User: A tryptophan sits on a helix within this site on an ANTAR domain-containing protein from Streptomyces. How does my nanobody meet it and its neighbors?

Target: MTGQYADPDPLTTLQEEVGQLRRAVASHAIIDQAIGVVITVGSLHPEHGWAVLRHISQHTNIKLRDVAHLLVRWPATGRLPERIREALPAAVDHARSTAPAGRADREDGRTG

Starting nanobody: EVQLVESGGGLVQAGGSLRLSCVASGIKLGNHPMAWYRQPPGNERDWVATILNDRTNYADSVKGRFTVSRDNAKNTLYLQMNSLEPEDTATYYCWDLRNAIWGQGTLVTVSS

This is the structural model for those sequences.
Amino acid sequence: MTGQYADPDPLTTLQEEVGQLRRAVASHAIIDQAIGVVITVGSLHPEHGWAVLRHISQHTNIKLRDVAHLLVRWPATGRLPERIREALPAAVDHARSTAPAGRADREDGRTG
Amino acid sequence: EVQLVESGGGLVQAGGSLRLSCVASGIKLGNHPMAWYRQPPGNERDWVATILNDRTNYADSVKGRFTVSRDNAKNTLYLQMNSLEPEDTATYYCWDLRNAIWGQGTLVTVSS
Repeated sequence: MTGQYADPDPLTTLQEEVGQLRRAVASHAIIDQAIGVVITVGSLHPEHGWAVLRHISQHTNIKLRDVAHLLVRWPATGRLPERIREALPAAVDHARSTAPAGRADREDGRTG
Repeated sequence: EVQLVESGGGLVQAGGSLRLSCVASGIKLGNHPMAWYRQPPGNERDWVATILNDRTNYADSVKGRFTVSRDNAKNTLYLQMNSLEPEDTATYYCWDLRNAIWGQGTLVTVSS
């Protein structure tokens, strides 16, 4: 009896999409904050800050969001896990040697 | 050109003390975030200590025995190492986060 009407209803679908969007927004915000910390502490160009976070995450196997949370607290506490501290010099070195991504969204203006 | 040069390493008996120096040229250290790392023979490089925003932090294995400090008038970072143990045997490197540069290293050998 009655298993055949198991189509997802629109409310459940929307609630899942809102949840996904909220998680994406929260993840983007903490990552942007961590990029700000790293570029300030290391005097890096802003486009290099993301490369530092990614390199740390890849080489420590710590999720990018968790790396970001740790980096945001770092200037106030002075504390980072030893695995991140050991990866940090290589991550900074890699980021500095990477050519900046172009600014593909910018176009020349038409006005003189 | 920017250089970091470590000195003060050597052979010391267990329980002894050494002070390592890292003299910078071509840059003013100021409040640069800086760190000491060490590489034991045949092993990967380990984090030892960091100075960031006048805060100092230490690896658990050296906490209470090692002290990092800097003297901006001499453009020098120091690592005071007390109560040395054979496990402290390593080449010690200083690292400047802002310029992403290493010194050449100074060897510390602790004999029993």

Advisor: Every structure and outcome here reflects how a computational model sees the interface, and none comes from an experiment. Numbering runs sequentially along each chain, without an antibody scheme.

That tryptophan, Trp74, forms a nonpolar target patch with Val41, Leu88, Pro89 and Val92. The binder covers it with Pro33 in CDR1, Leu52 in CDR2, and Trp95 and Leu97 in CDR3. Nearby, the target's Arg85 meets the binder's Tyr37, Trp47 and Thr50, while the target's Arg96 lies against CDR3.

User: What does L52F do? The binder's Leu52 rests against the target's Val41 and Trp74.

Advisor: The modelled interaction gets stronger, making this variant the incumbent, the design that later replacements build on. Phe52 keeps both contacts and reaches the target's Pro75. The binder's Pro33 also meets Trp74, although its Trp95 leaves target Val92. A broad aromatic ring probably covers this surface more fully.

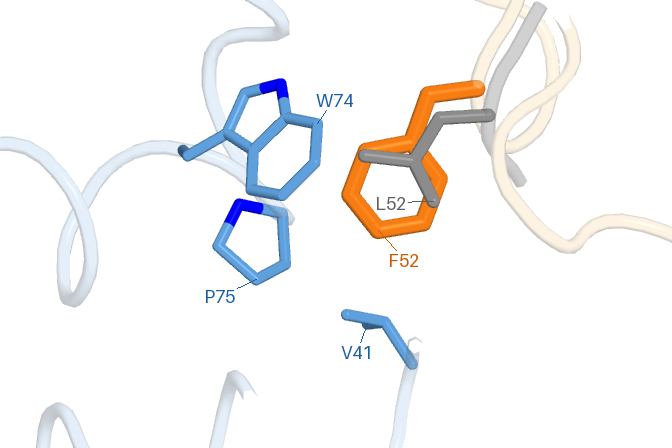
L52F beside target Val41, Trp74 and Pro75, with the old side chain gray, the new one orange and target residues blue. Here and below, any dashes link polar atoms that lie close in one sampled model; the text goes by what most predictions agree on, which may be fewer bonds.

User: And N99R? Asn99, in CDR3, only grazes the target's Arg96.

Advisor: This variant ranks lower and is dropped. Arg99 makes no closer contact, and the binder's Ala100 comes off Arg96, despite some added packing elsewhere in the loop. Bringing two positive charges together may be the cost.

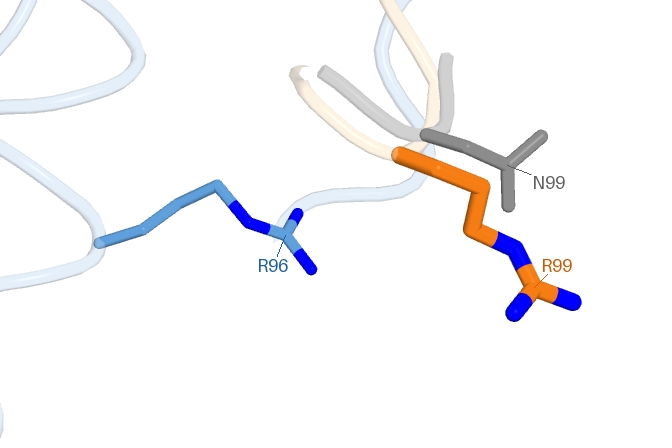
N99R near the target's Arg96.

User: Leu97 in CDR3 touches the target's Val41, Trp74 and Val92. What happens with L97A?

Advisor: It is predicted to diminish binding sharply, so leucine stays. The model finds no reliable placement for the nanobody, leaving no new contacts to interpret. A lone methyl group presumably leaves a gap over the nonpolar patch.

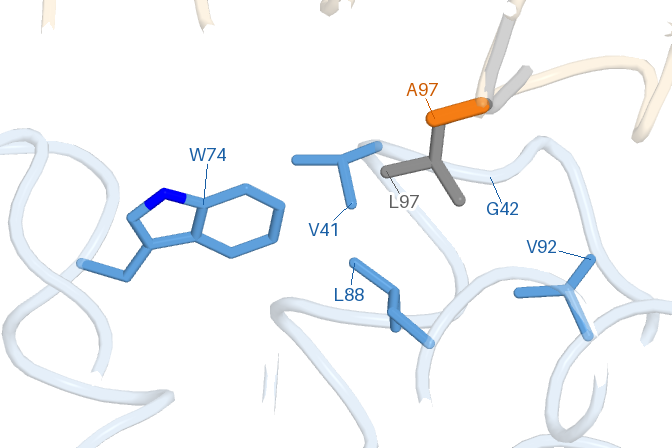
L97A laid onto the earlier pose, among target Val41, Gly42, Trp74, Leu88 and Val92.

User: What about R98D? The backbone of the binder's Arg98 hydrogen-bonds to the target's Arg96.

Advisor: The calculation strongly disfavors it, and it is set aside. The binding geometry becomes uncertain. Aspartate could in principle keep a backbone bond, so that contact doesn't explain the drop. Perhaps a negative charge sits poorly near the target's backbone carbonyls around Val41.

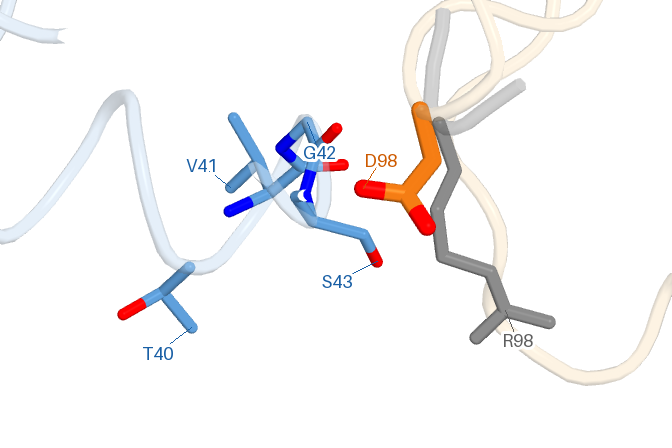
R98D laid onto the earlier pose, beside target Thr40, Val41, Gly42 and Ser43.

User: In CDR2, Arg55 lies against the target's Ala76 and Thr77 and hydrogen-bonds to the Ala76 backbone. How does R55W fare?

Advisor: It ranks far lower, and the incumbent stands. No dependable complex emerges. A rigid, bulky indole may be unable to follow this edge of the site as a flexible arginine does.

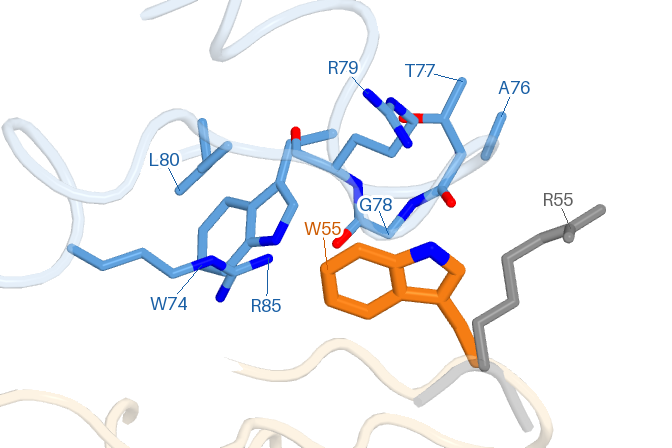
R55W laid onto the earlier pose, near target Trp74, Ala76, Thr77 and Gly78.

User: Suppose F52I, R55K and N57E come together. In CDR2, Phe52 covers the target's Val41, Trp74 and Pro75, Arg55 meets its Ala76 and Thr77, and Asn57 touches its Gly78.

Advisor: Predicted binding is about unchanged, so none is adopted. Ile52 loses Val41, and the binder's Pro33 loses Trp74. Lys55 lies along Ala76 to Gly78 without the backbone bond. Glu57 touches the target's Arg79, hydrogen-bonds to its Leu80 backbone and forms a salt bridge with its Arg85. Gains and losses may cancel, but this variant cannot separate them.

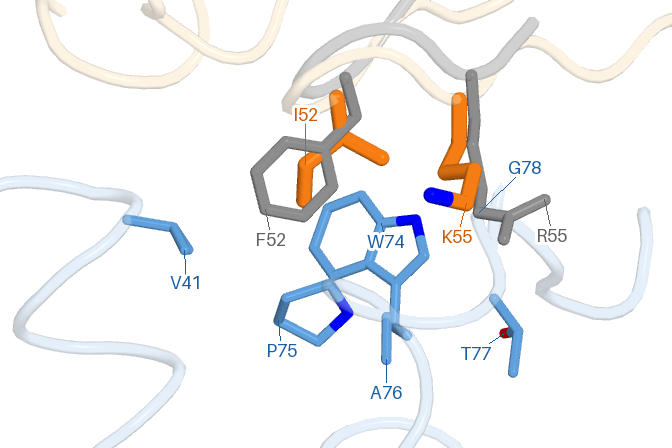
R55K and F52I with target Val41 and the stretch from Trp74 to Gly78.

User: What does N57E do alone, starting from the asparagine against target Gly78?

Advisor: It is predicted to boost binding and joins Phe52 in the incumbent. Glu57 again engages the target's Arg79, Leu80 backbone and Arg85, while binder Thr50 and Trp95 add packing on target Arg85 and Val92, respectively. The carboxylate likely helps by pairing with a positive charge while accepting a backbone hydrogen bond. This suggests that F52I, R55K or both offset its benefit before.

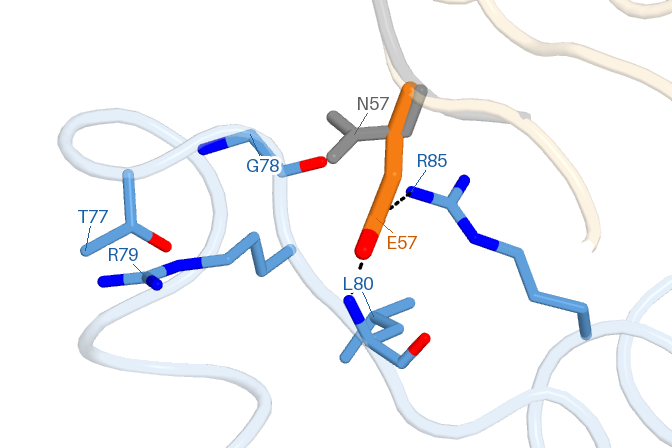
N57E with target Thr77, Gly78, Arg79, Leu80 and Arg85.

User: How about F52L, R55T and R98K? The binder's Phe52 spans target Val41, Trp74 and Pro75, its Arg55 runs along Ala76 to Gly78, and its Arg98 bonds to Ser43 and Arg96.

Advisor: The modelled interaction gets weaker, and the set is discarded. Leu52 holds only Trp74, Thr55 scarcely reaches the target, and Lys98 keeps the backbone bond to Arg96 but merely touches Ser43. Thinner CDR2 packing is a plausible cause, though no single replacement can be blamed.

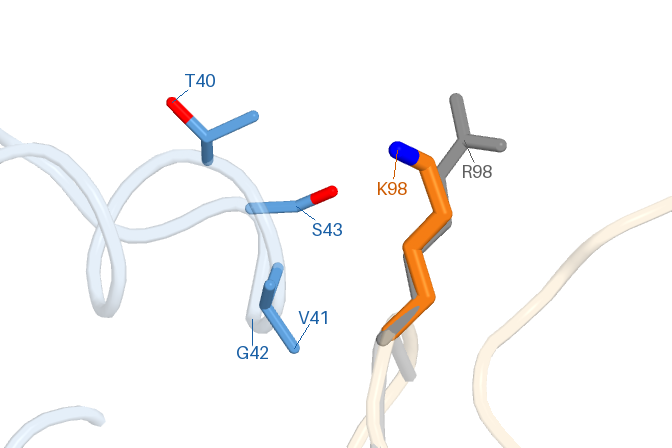
R98K beside target Thr40, Val41, Gly42 and Ser43.

User: Pro33 in CDR1 sits against the target's Val41 and Trp74. What follows from P33A?

Advisor: The calculation disfavors it, so proline remains. Ala33 touches Val41 and gains a backbone-to-backbone hydrogen bond with it, but loses Trp74. The binder's Asn53 also loses its bond to the target's Pro75 backbone. Bridging Val41 and Trp74 seems to be worth more than the new bonding.

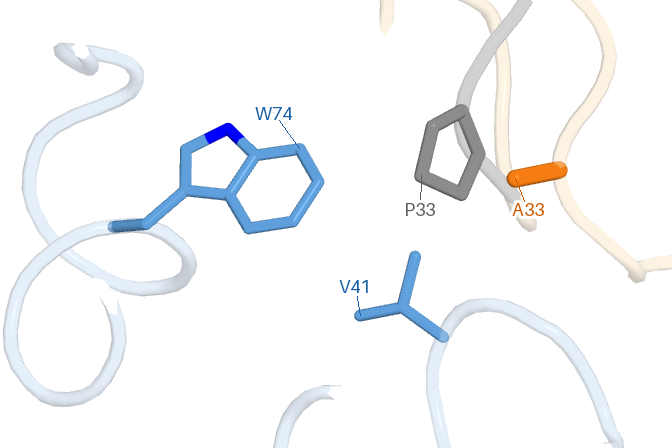
P33A with the target's Val41 and Trp74.

User: Consider T50W, F52W and L97Y. Binder Thr50 bonds to target Arg85, while binder Phe52 and Leu97 share the target's Val41 and Trp74, reaching its Pro75 and Leu88 respectively.

Advisor: This variant falls far below the incumbent in rank and is not kept. The model cannot settle on how it docks. Enlarging three nearby side chains may overcrowd the interface, but their separate effects are unknown.

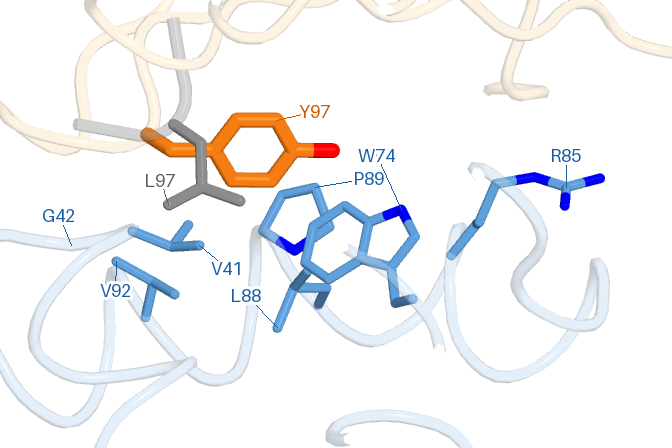
L97Y among target residues including Val41, Trp74, Arg85 and Leu88.

User: And P33V, F52V and L97W? All three existing binder residues touch the target's Val41 and Trp74.

Advisor: Together they are expected to diminish binding greatly, and the incumbent holds. Again there is no trustworthy arrangement to inspect. Everything stays hydrophobic, so shape is the likelier problem: valine could be too short at 52, or tryptophan too large at 97.

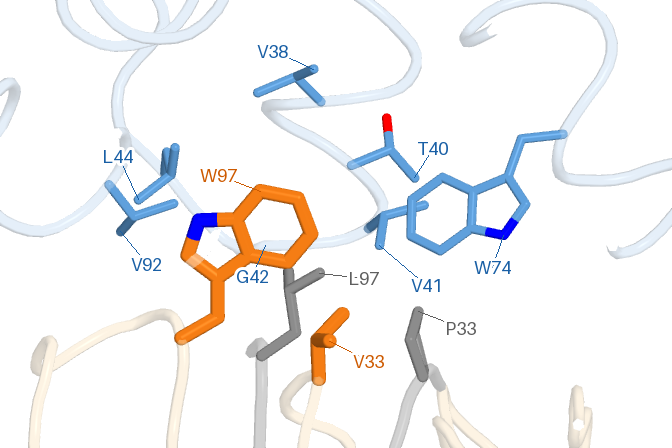
L97W and P33V near target residues including Val41, Gly42, Trp74 and Val92.

User: What about R55K, L97M and R98K? Binder Arg55 follows target Ala76 to Gly78, Leu97 contacts target Val41, Trp74 and Leu88, and Arg98 bonds to target Ser43 and Arg96.

Advisor: The calculation favors this variant, and all three replacements enter the incumbent. Met97 keeps leucine's contacts and adds the target's Gly42 and Val92. Lys55 gives up Ala76, and Lys98 retains only the backbone bond to Arg96. Since both lysines shed contacts, flexible methionine fitting the patch is the likeliest source of the gain, although it isn't isolated here.

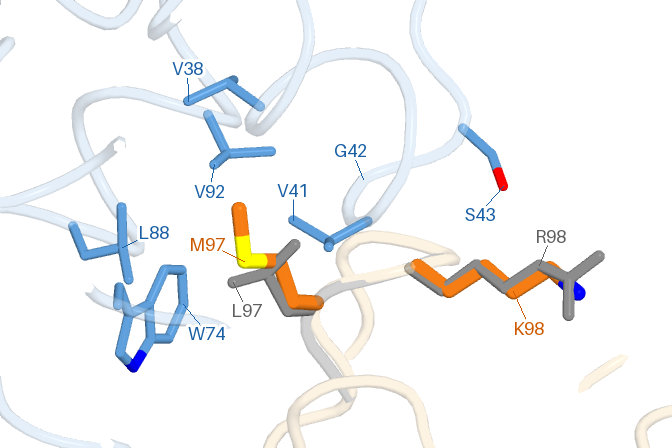
L97M and R98K with target residues including Val41, Gly42, Ser43, Trp74, Leu88 and Val92.

User: From there, what do P33A, M97L and K98R do? The binder's Pro33 bridges target Val41 and Trp74, its Met97 spreads over the nonpolar patch, and its Lys98 bonds to target Arg96.

Advisor: The modelled interaction gets much weaker, so nothing carries forward. Ala33 touches only Trp74, Leu97 lacks the contacts with target Gly42 and Leu88, and Arg98 just skims the surface, without the backbone bond. Reduced packing at both 33 and 97 may loosen the fit, though each replacement's share is unclear.

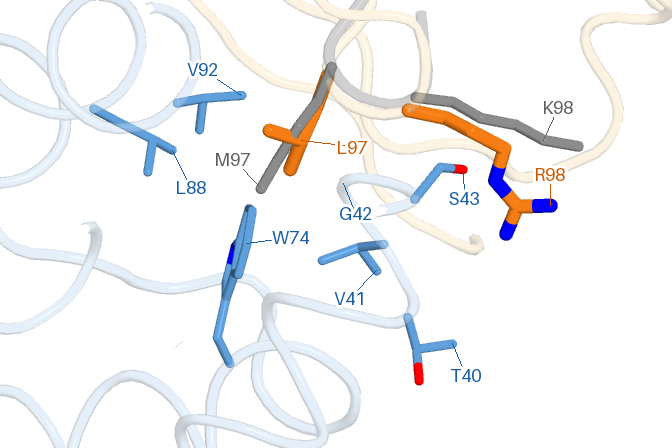
M97L and K98R with target Thr40 to Ser43, Trp74, Leu88 and Val92.

User: How does P33M compare, given that proline's contacts with target Val41 and Trp74?

Advisor: It ranks about level, and proline is retained. Met33 touches both residues and adds a backbone hydrogen bond to Val41. However, binder Phe52 loses Trp74 and binder Thr50 loses target Arg85, so the longer side chain appears to trade some contacts for others.

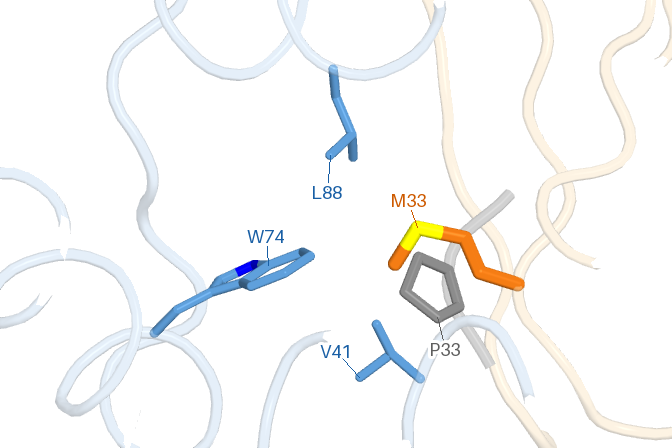
P33M beside target Val41, Trp74 and Leu88.

User: And K98R by itself? The binder's Lys98 has just its backbone bond to target Arg96.

Advisor: The prediction hardly moves, and lysine stays. Arg98 keeps that bond and adds one to the target's Ser43, which apparently contributes little. R98K is therefore unlikely to explain the gain it accompanied earlier.

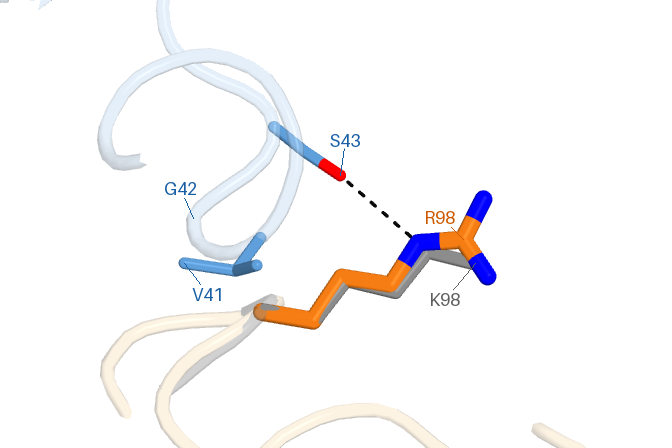
K98R beside target Val41, Gly42 and Ser43.

User: What does F52L do alone, with the binder's ring now on target Val41, Trp74 and Pro75?

Advisor: Binding is predicted to diminish, so phenylalanine is kept. Leu52 misses Val41, binder Pro33 parts from Trp74, and binder Glu57 loses its bond to the target's Leu80 backbone. The ring probably helps seat its neighbors as well as covering the surface.

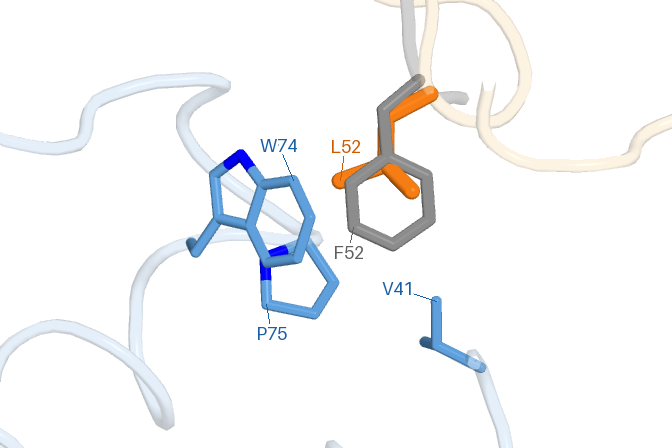
F52L with target Val41, Trp74 and Pro75.

User: And F52I, from that same ring and those same contacts?

Advisor: That ranks much lower and is not adopted. Ile52 touches the target's Trp74 and Pro75 but not its Val41, and binder Pro33 again loses Trp74. The contacts don't explain why the drop exceeds leucine's, though branching next to the backbone may restrict the fit.

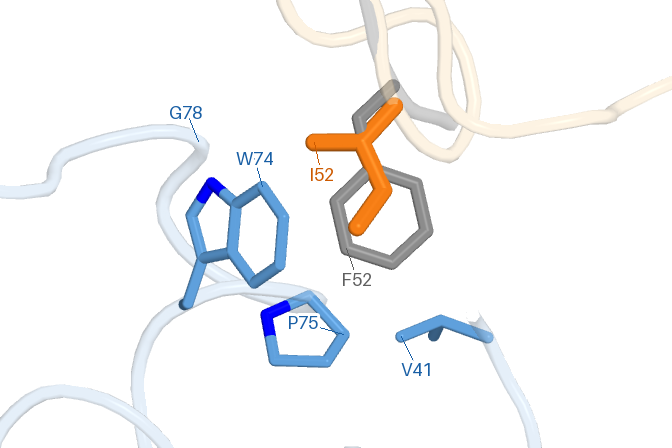
F52I with target Val41, Trp74, Pro75 and Gly78.

User: What about K98N, where the binder's lysine bonds through its backbone to target Arg96?

Advisor: The calculation has no real preference, so the incumbent is unchanged. Asn98 preserves that bond and adds hydrogen bonds to the target's Val41 backbone and Ser43. These may simply replace bonds to water, yielding little net benefit.

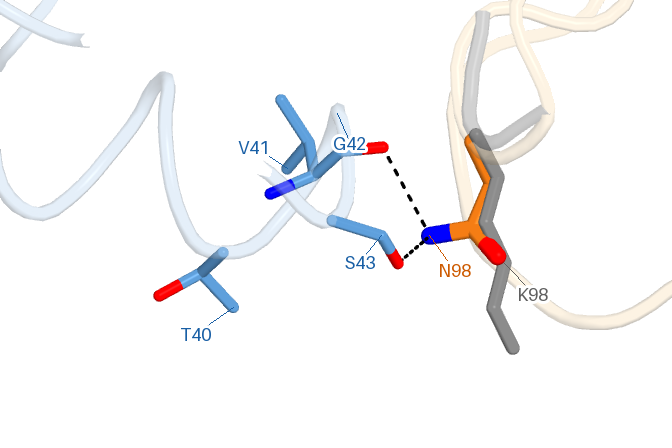
K98N beside target Thr40, Val41, Gly42 and Ser43.

User: Which design comes out best overall?

Advisor: The one carrying L52F, R55K, N57E, L97M and R98K. It ranks far higher than the starting nanobody, and its interface is predicted with confidence.

Final nanobody: EVQLVESGGGLVQAGGSLRLSCVASGIKLGNHPMAWYRQPPGNERDWVATIFNDKTEYADSVKGRFTVSRDNAKNTLYLQMNSLEPEDTATYYCWDMKNAIWGQGTLVTVSS

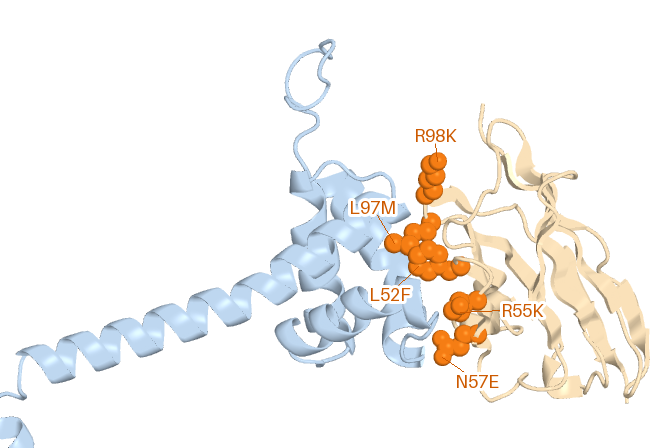
The whole final complex, with the target pale blue, the binder pale orange and side chains that differ from the start as orange spheres.

User: So what does this target want from a binder?

Advisor: The predictions favor closely fitted nonpolar cover over the target's Val41 and Trp74. On the binder, that means phenylalanine at 52, a long, flexible side chain such as methionine at 97, and proline or methionine at 33. Beside that patch, they favor glutamate at 57, facing the target's Arg85 and Leu80 backbone. Binder position 55 accommodates arginine or lysine, and 98 accepts lysine, arginine or asparagine, with no clear reward for extra hydrogen bonds. The binder's Tyr37, Trp47, Trp95 and Trp102 also line the interface, but no variant tests them.

The calculations disfavor alanine at binder positions 33 and 97, leucine or isoleucine at 52, tryptophan at 55, aspartate at 98 and arginine at 99. Large aromatics at 97 also deserve caution, although they appear only alongside other replacements.